Student: The target is a bacterial SnoaL-like domain-containing protein.

Target sequence: MSLSKNHNIINNNTQIPLPIKLFVDFTNASDSKSFIDLFTEDAYLEDWGRTYLGREGASSWNQTDNIGQNSHFEIKSFKTNNQPDSYVLTVKVSGNGYNGTGDIAFTLKGNQIASMVIS

Starting nanobody sequence: EVQLVESGGGLVQAGGSLRLFCAASGFTFSNYNDSWLRQAPGKRREWVALIKSDGSTYYADSVKDRFTISRDNAKNTVSLQMNSLKPEDTAIYFCARIVGLNPGSFGIIRTYWGQGTQVTVSS

Predicted starting complex, target first:
């Protein structure tokens, strides 16, 4: 039997925008250089109230809380919001730092991440 | 309709001071962060200063101890005091407000931008 309607909906960029997919893929590949390039120069990041600004902030967070902790993400769910370019990704995280399931809120600007908030 | 309007930009001699203002209107959020960013000719926009809803502040290393961000909730204004200005501080300065930071409410982050105000520091 052919593919379900749900399968057809989830192929390509119509489900998870490429920058968010690459956020996961580069983390899982420990590719810090490509990871940092996902963010705009004026990006806003917040992790449980800790604030990180710009690509320099993304690099710091990546070292202290993400790839530097050997984080691995398993995507559990993804949803869009009523606002343009606003999304929530639910991931199960494993590694040397945080382990558990949580939500990451994203906003995008073009093919880059403009904000990332974990709360 | 939400709006941010910057003012106070202009031409100033190196070593001088300037105070920027950002008037906010039309916002209904109770928790928000206010910030200043700048964009120099031929460069990408960068963070300058941020003040969180709890009053804590963050500064870029290049402006730390020279610039002070403050907020007047009664006037719904955010300001940036810029002292000891250098030619490399020349840029368009933007006010920005970040909303939707409440944990668990919706996970929707929105940033609203002003139009910018020019600051030119002559040597």
């Amino acid at each position: 039997m052919s593919l379900s309607k749900n399968h057809n909906i989830i192929n390509n960029n119509t489900q998870i925008p490429l920058p968010i997919k690459l956020f996961v893929d580069f983390t899982n590949a420990s590719d810090s250089k490509s990871f940092i390039d996902l963010f705009t120069e004026d990006a806003y990041l917040e992790d449980w109230g800790r604030t990180y600004l710009g690509r320099e902030g993304a690099s710091s967070w990546n070292q202290t809380d993400n790839i530097g902790q050997n984080s691995h993400f398993e995507i559990k769910s993804f949803k869009t919001n009523n606002q343009p370019d606003s999304y929530v990704l639910t991931v199960k995280v494993s590694g040397n730092g945080y382990n558990g399931t949580g939500d990451i809120a994203f906003t995008l600007k073009g093919n880059q991440i403009a904000s990332m908030v974990i709360s | 309709e939400v709006q941010l309007v910057e003012s106070g930009g202009g031409l100033v001699q190196a070593g001088g001071s300037l105070r920027l203002f950002c008037a906010a209107s039309g916002f209904t959020f109770s928790n928000y962060n206010d910030s200043w960013l700048r964009q120099a000719p031929g460069k990408r926009r960068e963070w300058v200063a941020l003040i969180k809803s709890d009053g804590s502040t963050y500064y870029a290393d290049s402006v730390k101890d020279r610039f002070t961000i403050s907020r007047d909730n009664a006037k719904n204004t955010v300001s940036l005091q810029m002292n000891s200005l250098k030619p490399e501080d020349t840029a368009i300065y933007f006010c920005a407000r970040i909303v939707g930071l409440n944990p668990g409410s919706f996970g929707i982050i929105r940033t609203y931008w002003g139009q910018g105000t020019q600051v030119t520091v002559s040597s």

Tutor: The complexes are computer models, so every structure and binding outcome is predicted rather than measured.

Student: What does p.Ile108Val + p.Arg110Gln do in the binder's CDR3 loop? Ile108 rests against target Asn81, while Arg110 lies against target Gln83 and hydrogen-bonds to it.

Tutor: It is predicted to impair binding, so the start remains the baseline. The variant cannot be placed reliably on the target, leaving its contacts unknown. Shorter side chains may fail to reach that target loop.

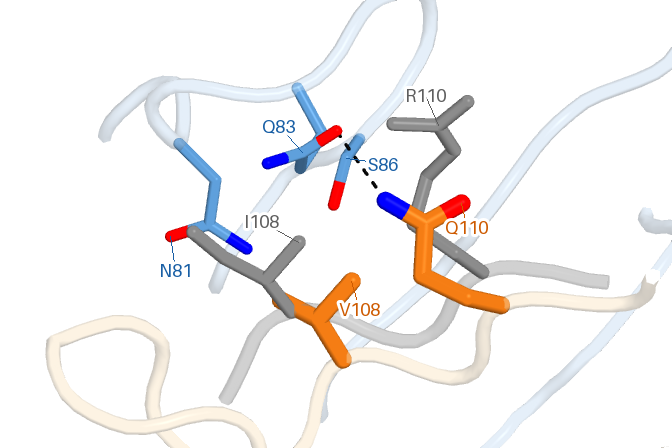
Substitutions p.Ile108Val + p.Arg110Gln near target Asn81, Gln83 and Ser86, with old side chains gray, new ones orange and target residues blue. Here and below, any dashes link polar atoms that lie close in one sampled model; only those that persist from model to model count as bonds in the text.

Student: And p.Tyr58Leu + p.Ile109Tyr? Binder Tyr58, in CDR2, sits against target Thr51, and binder Ile109 against target Val117.

Tutor: This variant is inferior by the score. Its placement is uncertain, but tyrosine might crowd the strand surface where isoleucine fits.

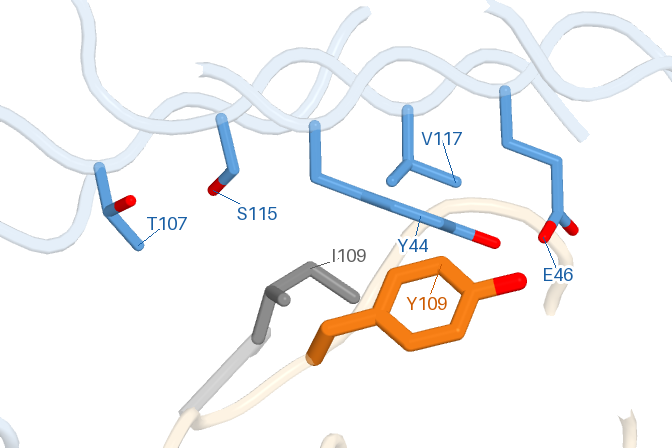
Substitution p.Ile109Tyr, overlaid on the baseline pose, near target Tyr44, Ser115 and Val117.

Student: What about p.Ile98Val + p.Ile108His? These CDR3 isoleucines contact target Tyr44 and Asn81, respectively.

Tutor: The pair is expected to hurt. No dependable contacts emerge; trimming one isoleucine and making the other polar could weaken the packing.

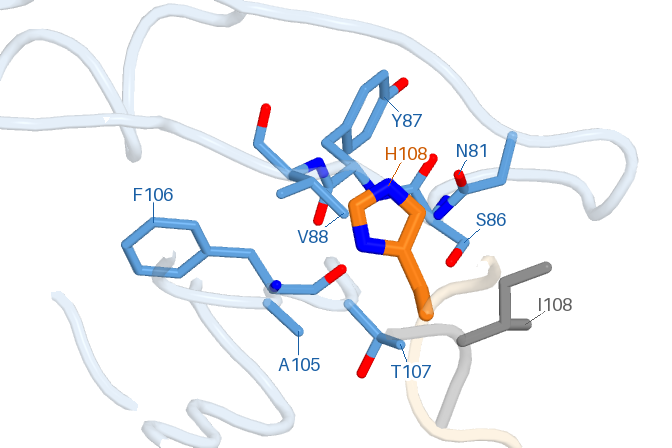
Substitution p.Ile108His, overlaid on the baseline pose, near target Asn81, Ser86, Val88 and Ala105.

Student: How does p.Gly104Ile + p.Gly107Asp fare? In CDR3, Gly104 has no consistent partner, and Gly107 only grazes target Asn81, Ser86, Val88 and Ala105.

Tutor: It is less likely to bind, by the model, and has no clear pose. The loop may need glycine's flexibility, or aspartate's charge may suit the nonpolar neighbors poorly.

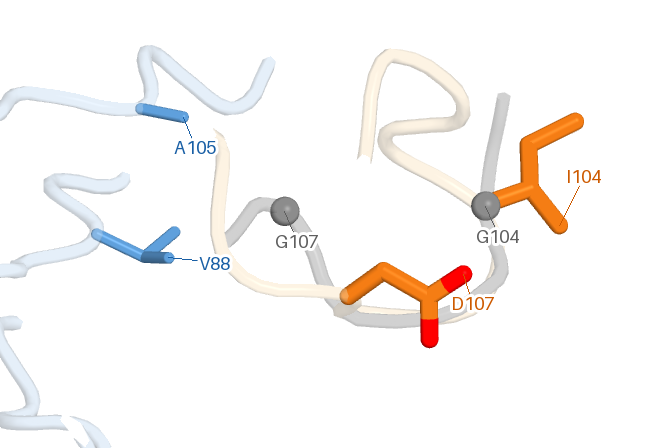
Substitutions p.Gly104Ile + p.Gly107Asp, overlaid on the baseline pose, with target Val88 and Ala105.

Student: And p.Pro103Asn + p.Arg110Asn? Binder Pro103 brushes target Ser119, and binder Arg110 bonds to target Gln83.

Tutor: They are predicted to destabilize the complex. The new geometry is unresolved, though losing proline could loosen CDR3, and asparagine lacks arginine's reach.

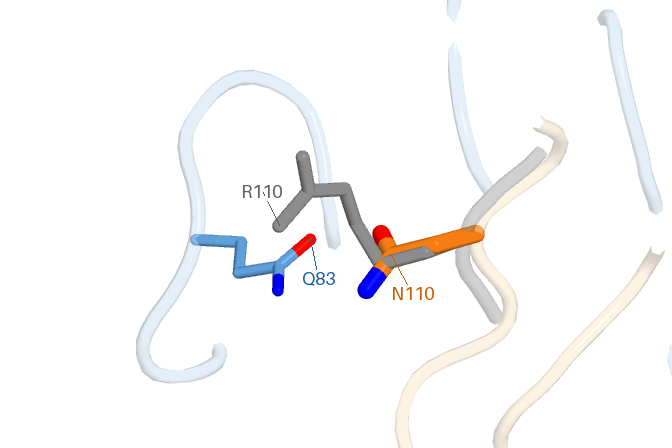
Substitution p.Arg110Asn with target Gln83.

Student: What happens with p.Leu101Ala + p.Ile109Gln? Binder Leu101 lightly touches target Tyr44, Glu46 and Val117, and binder Ile109 leans on that same valine.

Tutor: The variant scores as inferior, with no trustworthy placement. Both substitutions remove nonpolar surface, which may be needed to cover target Val117.

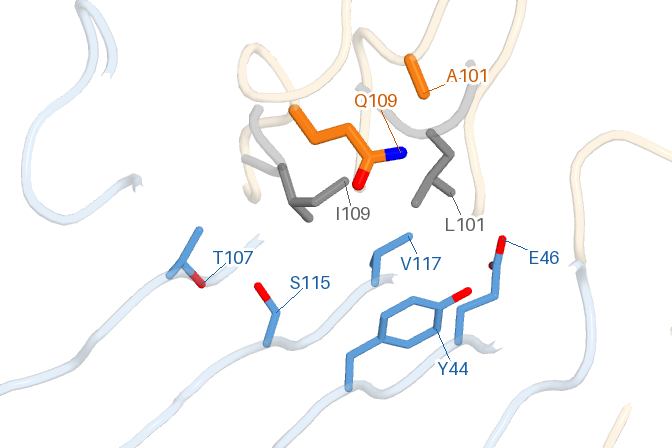
Substitutions p.Leu101Ala + p.Ile109Gln, overlaid on the baseline pose, near target Tyr44, Glu46 and Val117.

Student: In CDR2, what about p.Lys52Tyr + p.Tyr58Thr? Lys52 forms a salt bridge with target Glu46 and hydrogen-bonds to target Thr51 and the Gly49 backbone. Binder Tyr58 also meets that threonine.

Tutor: This is expected to hurt. The contacts cannot be read, but tyrosine lacks lysine's charge, and threonine probably covers less of the strand than a ring does.

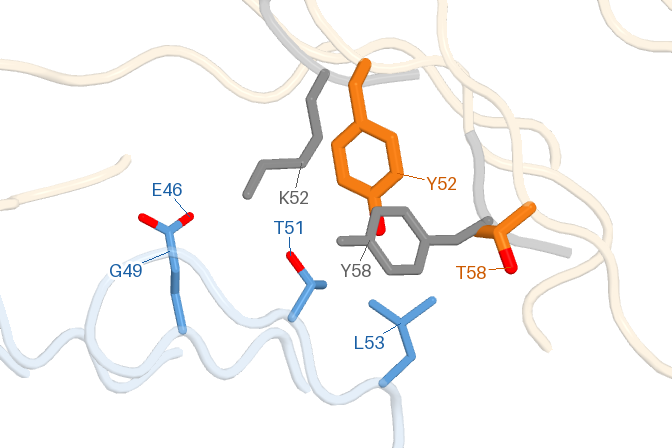
Substitutions p.Lys52Tyr + p.Tyr58Thr with target Glu46, Gly49, Thr51 and Leu53.

Student: And p.Asn33Met + p.Lys52Leu? That replaces the same lysine along with CDR1's Asn33, which hydrogen-bonds to target Tyr44.

Tutor: Binding is predicted to be impaired, and no convincing pose appears. Neither new side chain can donate a hydrogen bond, which may leave polar target groups unsatisfied.

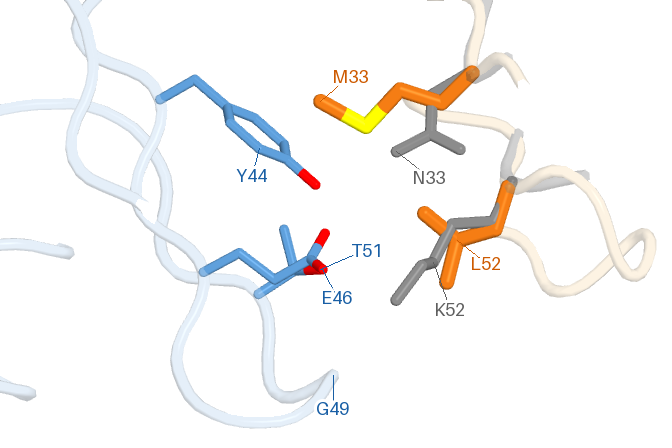
Substitutions p.Asn33Met + p.Lys52Leu, overlaid on the baseline pose, with target Tyr44, Glu46, Gly49 and Thr51.

Student: How about p.Ile98Pro + p.Arg110Tyr, at the CDR3 positions touching target Tyr44 and Gln83?

Tutor: The model rates it less likely to bind, so the start is still the baseline. With the arrangement uncertain, one guess is that proline distorts the base of CDR3; another is that tyrosine cannot reproduce arginine's bond.

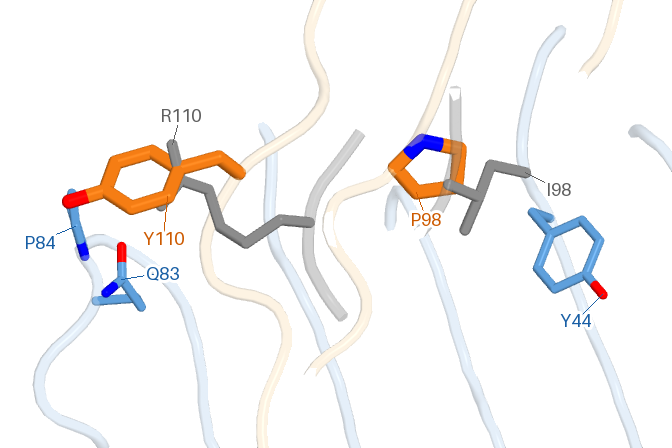
Substitutions p.Ile98Pro + p.Arg110Tyr, overlaid on the baseline pose, with target Tyr44, Gln83 and Pro84.

Student: What does p.Ile108Gln + p.Thr111Arg do? Binder Ile108 rests on target Asn81, while binder Thr111 has no regular partner.

Tutor: It is far superior by the score and becomes the baseline. Binder Arg111 hydrogen-bonds to the backbone of target Asp42 and Ala114, whereas binder Gln108 only skims target Asn81, Asn82, Gln83 and Ser86. Arginine's long reach to backbone carbonyls is a plausible explanation, though neither substitution is tested alone.

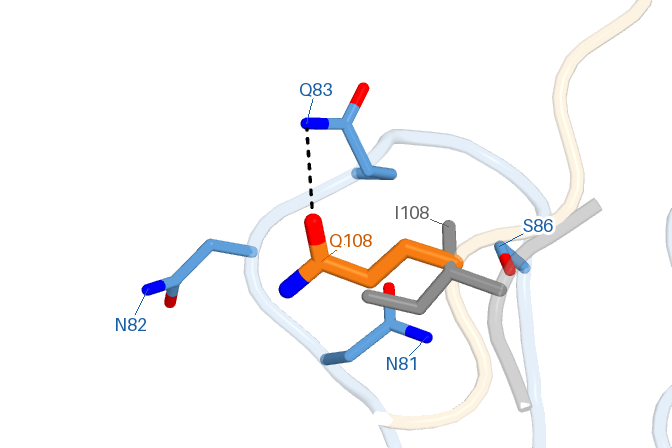
Substitution p.Ile108Gln near target Asn81, Asn82, Gln83 and Ser86.

Student: From there, what about p.Gly100Arg + p.Phe106Pro? In CDR3, Gly100 makes no lasting contact, and Phe106 just grazes target Asn81.

Tutor: The pair is predicted to improve binding, and both carry forward. Binder Arg100 forms a salt bridge with target Glu46, and binder Pro106 brushes target Ser119. Elsewhere, binder Leu101 settles against target Gln83, and binder Ile109 against target Tyr44 and Ser115.

Binder Lys52 loses its own bridge to that glutamate. Framework Arg44 loses one to target Glu41, but also escapes the like charge of target Arg55. The gain may reflect both the new charge pairing and a reshaped CDR3.

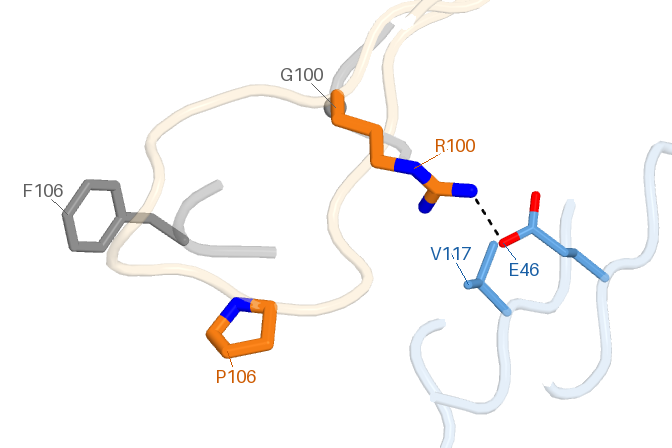
Substitutions p.Gly100Arg + p.Phe106Pro with target Glu46 and Val117, the old binder overlaid on the new pose.

Student: And p.Leu50Tyr + p.Arg100Asn? CDR2's Leu50 lies against target Tyr44 and Leu53, and binder Arg100 pairs with target Glu46.

Tutor: They are predicted to destabilize the complex greatly, so the baseline stays. There is no reliable pose, but neutral asparagine cannot keep the salt bridge, and tyrosine may be too large for leucine's space.

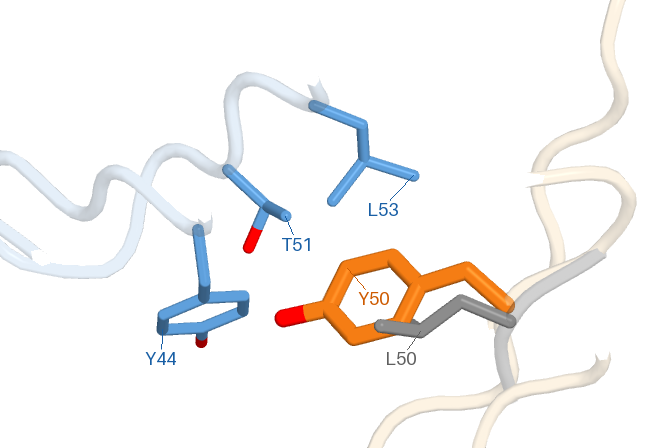
Substitution p.Leu50Tyr, overlaid on the baseline pose, near target Tyr44, Thr51 and Leu53.

Student: What of p.Ile109Gln + p.Arg111Trp? Binder Ile109 now contacts target Tyr44, Ser115 and Val117, and binder Arg111 bonds to the target backbone at Asp42 and Ala114.

Tutor: This variant is much less likely to bind, by the model, and is set aside. Its contacts are uncertain. Glutamine may be too polar for that patch, and rigid tryptophan is unlikely to match arginine's hydrogen bonds.

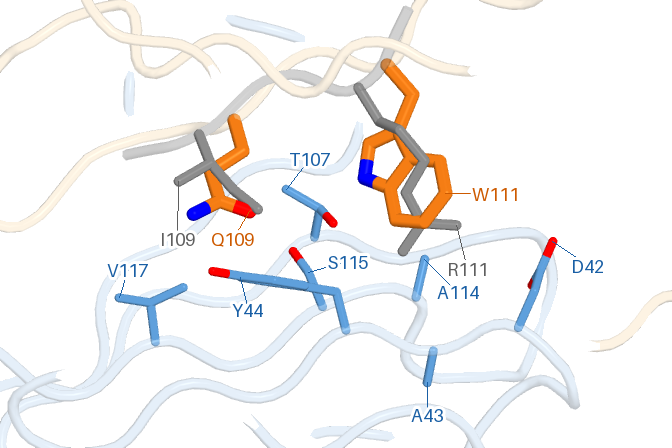
Substitutions p.Ile109Gln + p.Arg111Trp near target Asp42, Tyr44, Ala114, Ser115 and Val117.

Student: How does p.Ser105Asn + p.Gln108Ile do? Binder Ser105 has no consistent contact, and in this baseline binder Gln108 rests against target Asn81.

Tutor: It is expected to help, and becomes the baseline. The binder's restored Ile108 meets target Asn81 and Val88, while its Asn105 lightly touches target Val88 and Ser119. Binder Leu50 loses its contact with target Tyr44. Nonpolar packing between isoleucine and valine could explain the gain, but the asparagine may contribute too.

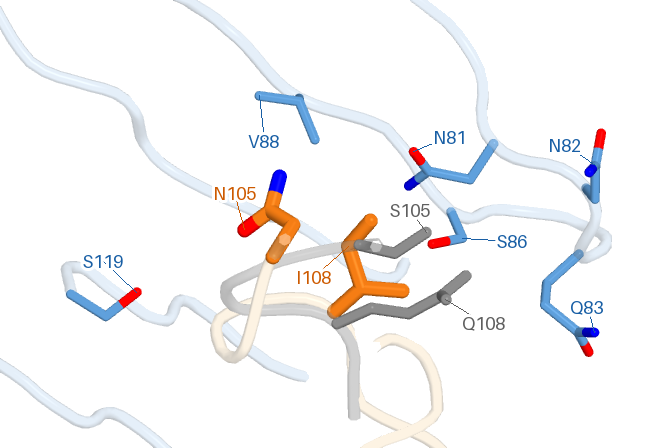
Substitutions p.Ser105Asn + p.Gln108Ile near target Asn81, Val88 and Ser119.

Student: And p.Lys52Gln + p.Gly107Met? Binder Lys52 still hydrogen-bonds to target Gly49 and Thr51, and the backbone of binder Gly107 now bonds to target Ser119.

Tutor: That is predicted to impair binding severely, so neither is kept. No credible placement emerges. Glutamine may not reproduce lysine's bonds, and methionine could push the loop's backbone away from the target.

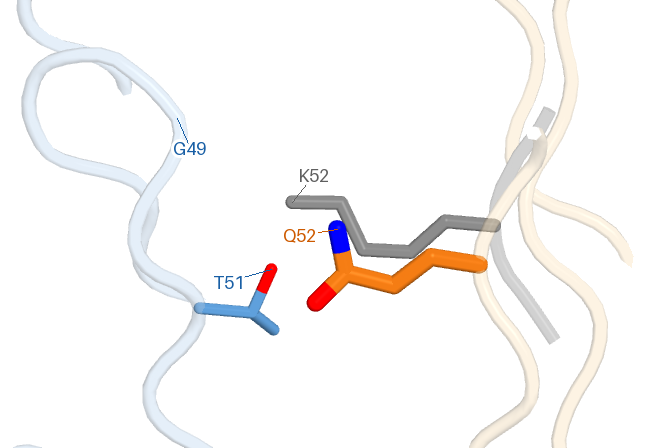
Substitution p.Lys52Gln with target Gly49 and Thr51.

Student: Which design ranks best overall?

Tutor: The one carrying p.Gly100Arg + p.Ser105Asn + p.Phe106Pro + p.Thr111Arg. It is far superior to the start by the score, and its interface is modeled with confidence.

Its sequence: EVQLVESGGGLVQAGGSLRLFCAASGFTFSNYNDSWLRQAPGKRREWVALIKSDGSTYYADSVKDRFTISRDNAKNTVSLQMNSLKPEDTAIYFCARIVRLNPGNPGIIRRYWGQGTQVTVSS

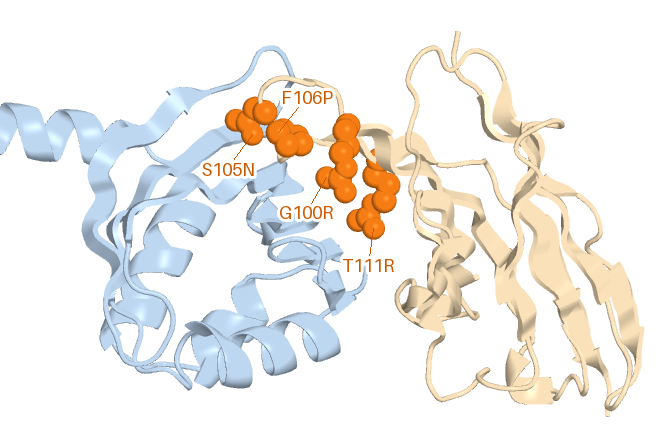
The whole final complex, with the target pale blue, the binder pale orange and side chains that differ from the start as orange spheres.

Student: So what does this target want from a binder?

Tutor: The predictions favor long, positively charged side chains at three binder positions: Arg100 for target Glu46, Arg111 for the target's Asp42 backbone, and Lys52 for target Gly49 and Thr51. They also favor branched nonpolar residues in CDR3, with Ile98 and Ile109 on target Tyr44, the latter also covering target Val117. Binder Ile108 meets target Asn81 and Val88, and binder Leu101 meets target Gln83.

The framework contributes too, though no variant tests it: Trp47 lies across target Asp42, Ala43, Tyr44 and Leu53, and binder Arg45 pairs with target Asp42.

Within the binder, the predictions argue against added bulk at Leu50 or Gly107, glutamine or tyrosine at 109, and giving up Asn33, Lys52 or the arginines at 100, 110 and 111. Because every variant changes a pair of residues, each single-position preference remains an inference.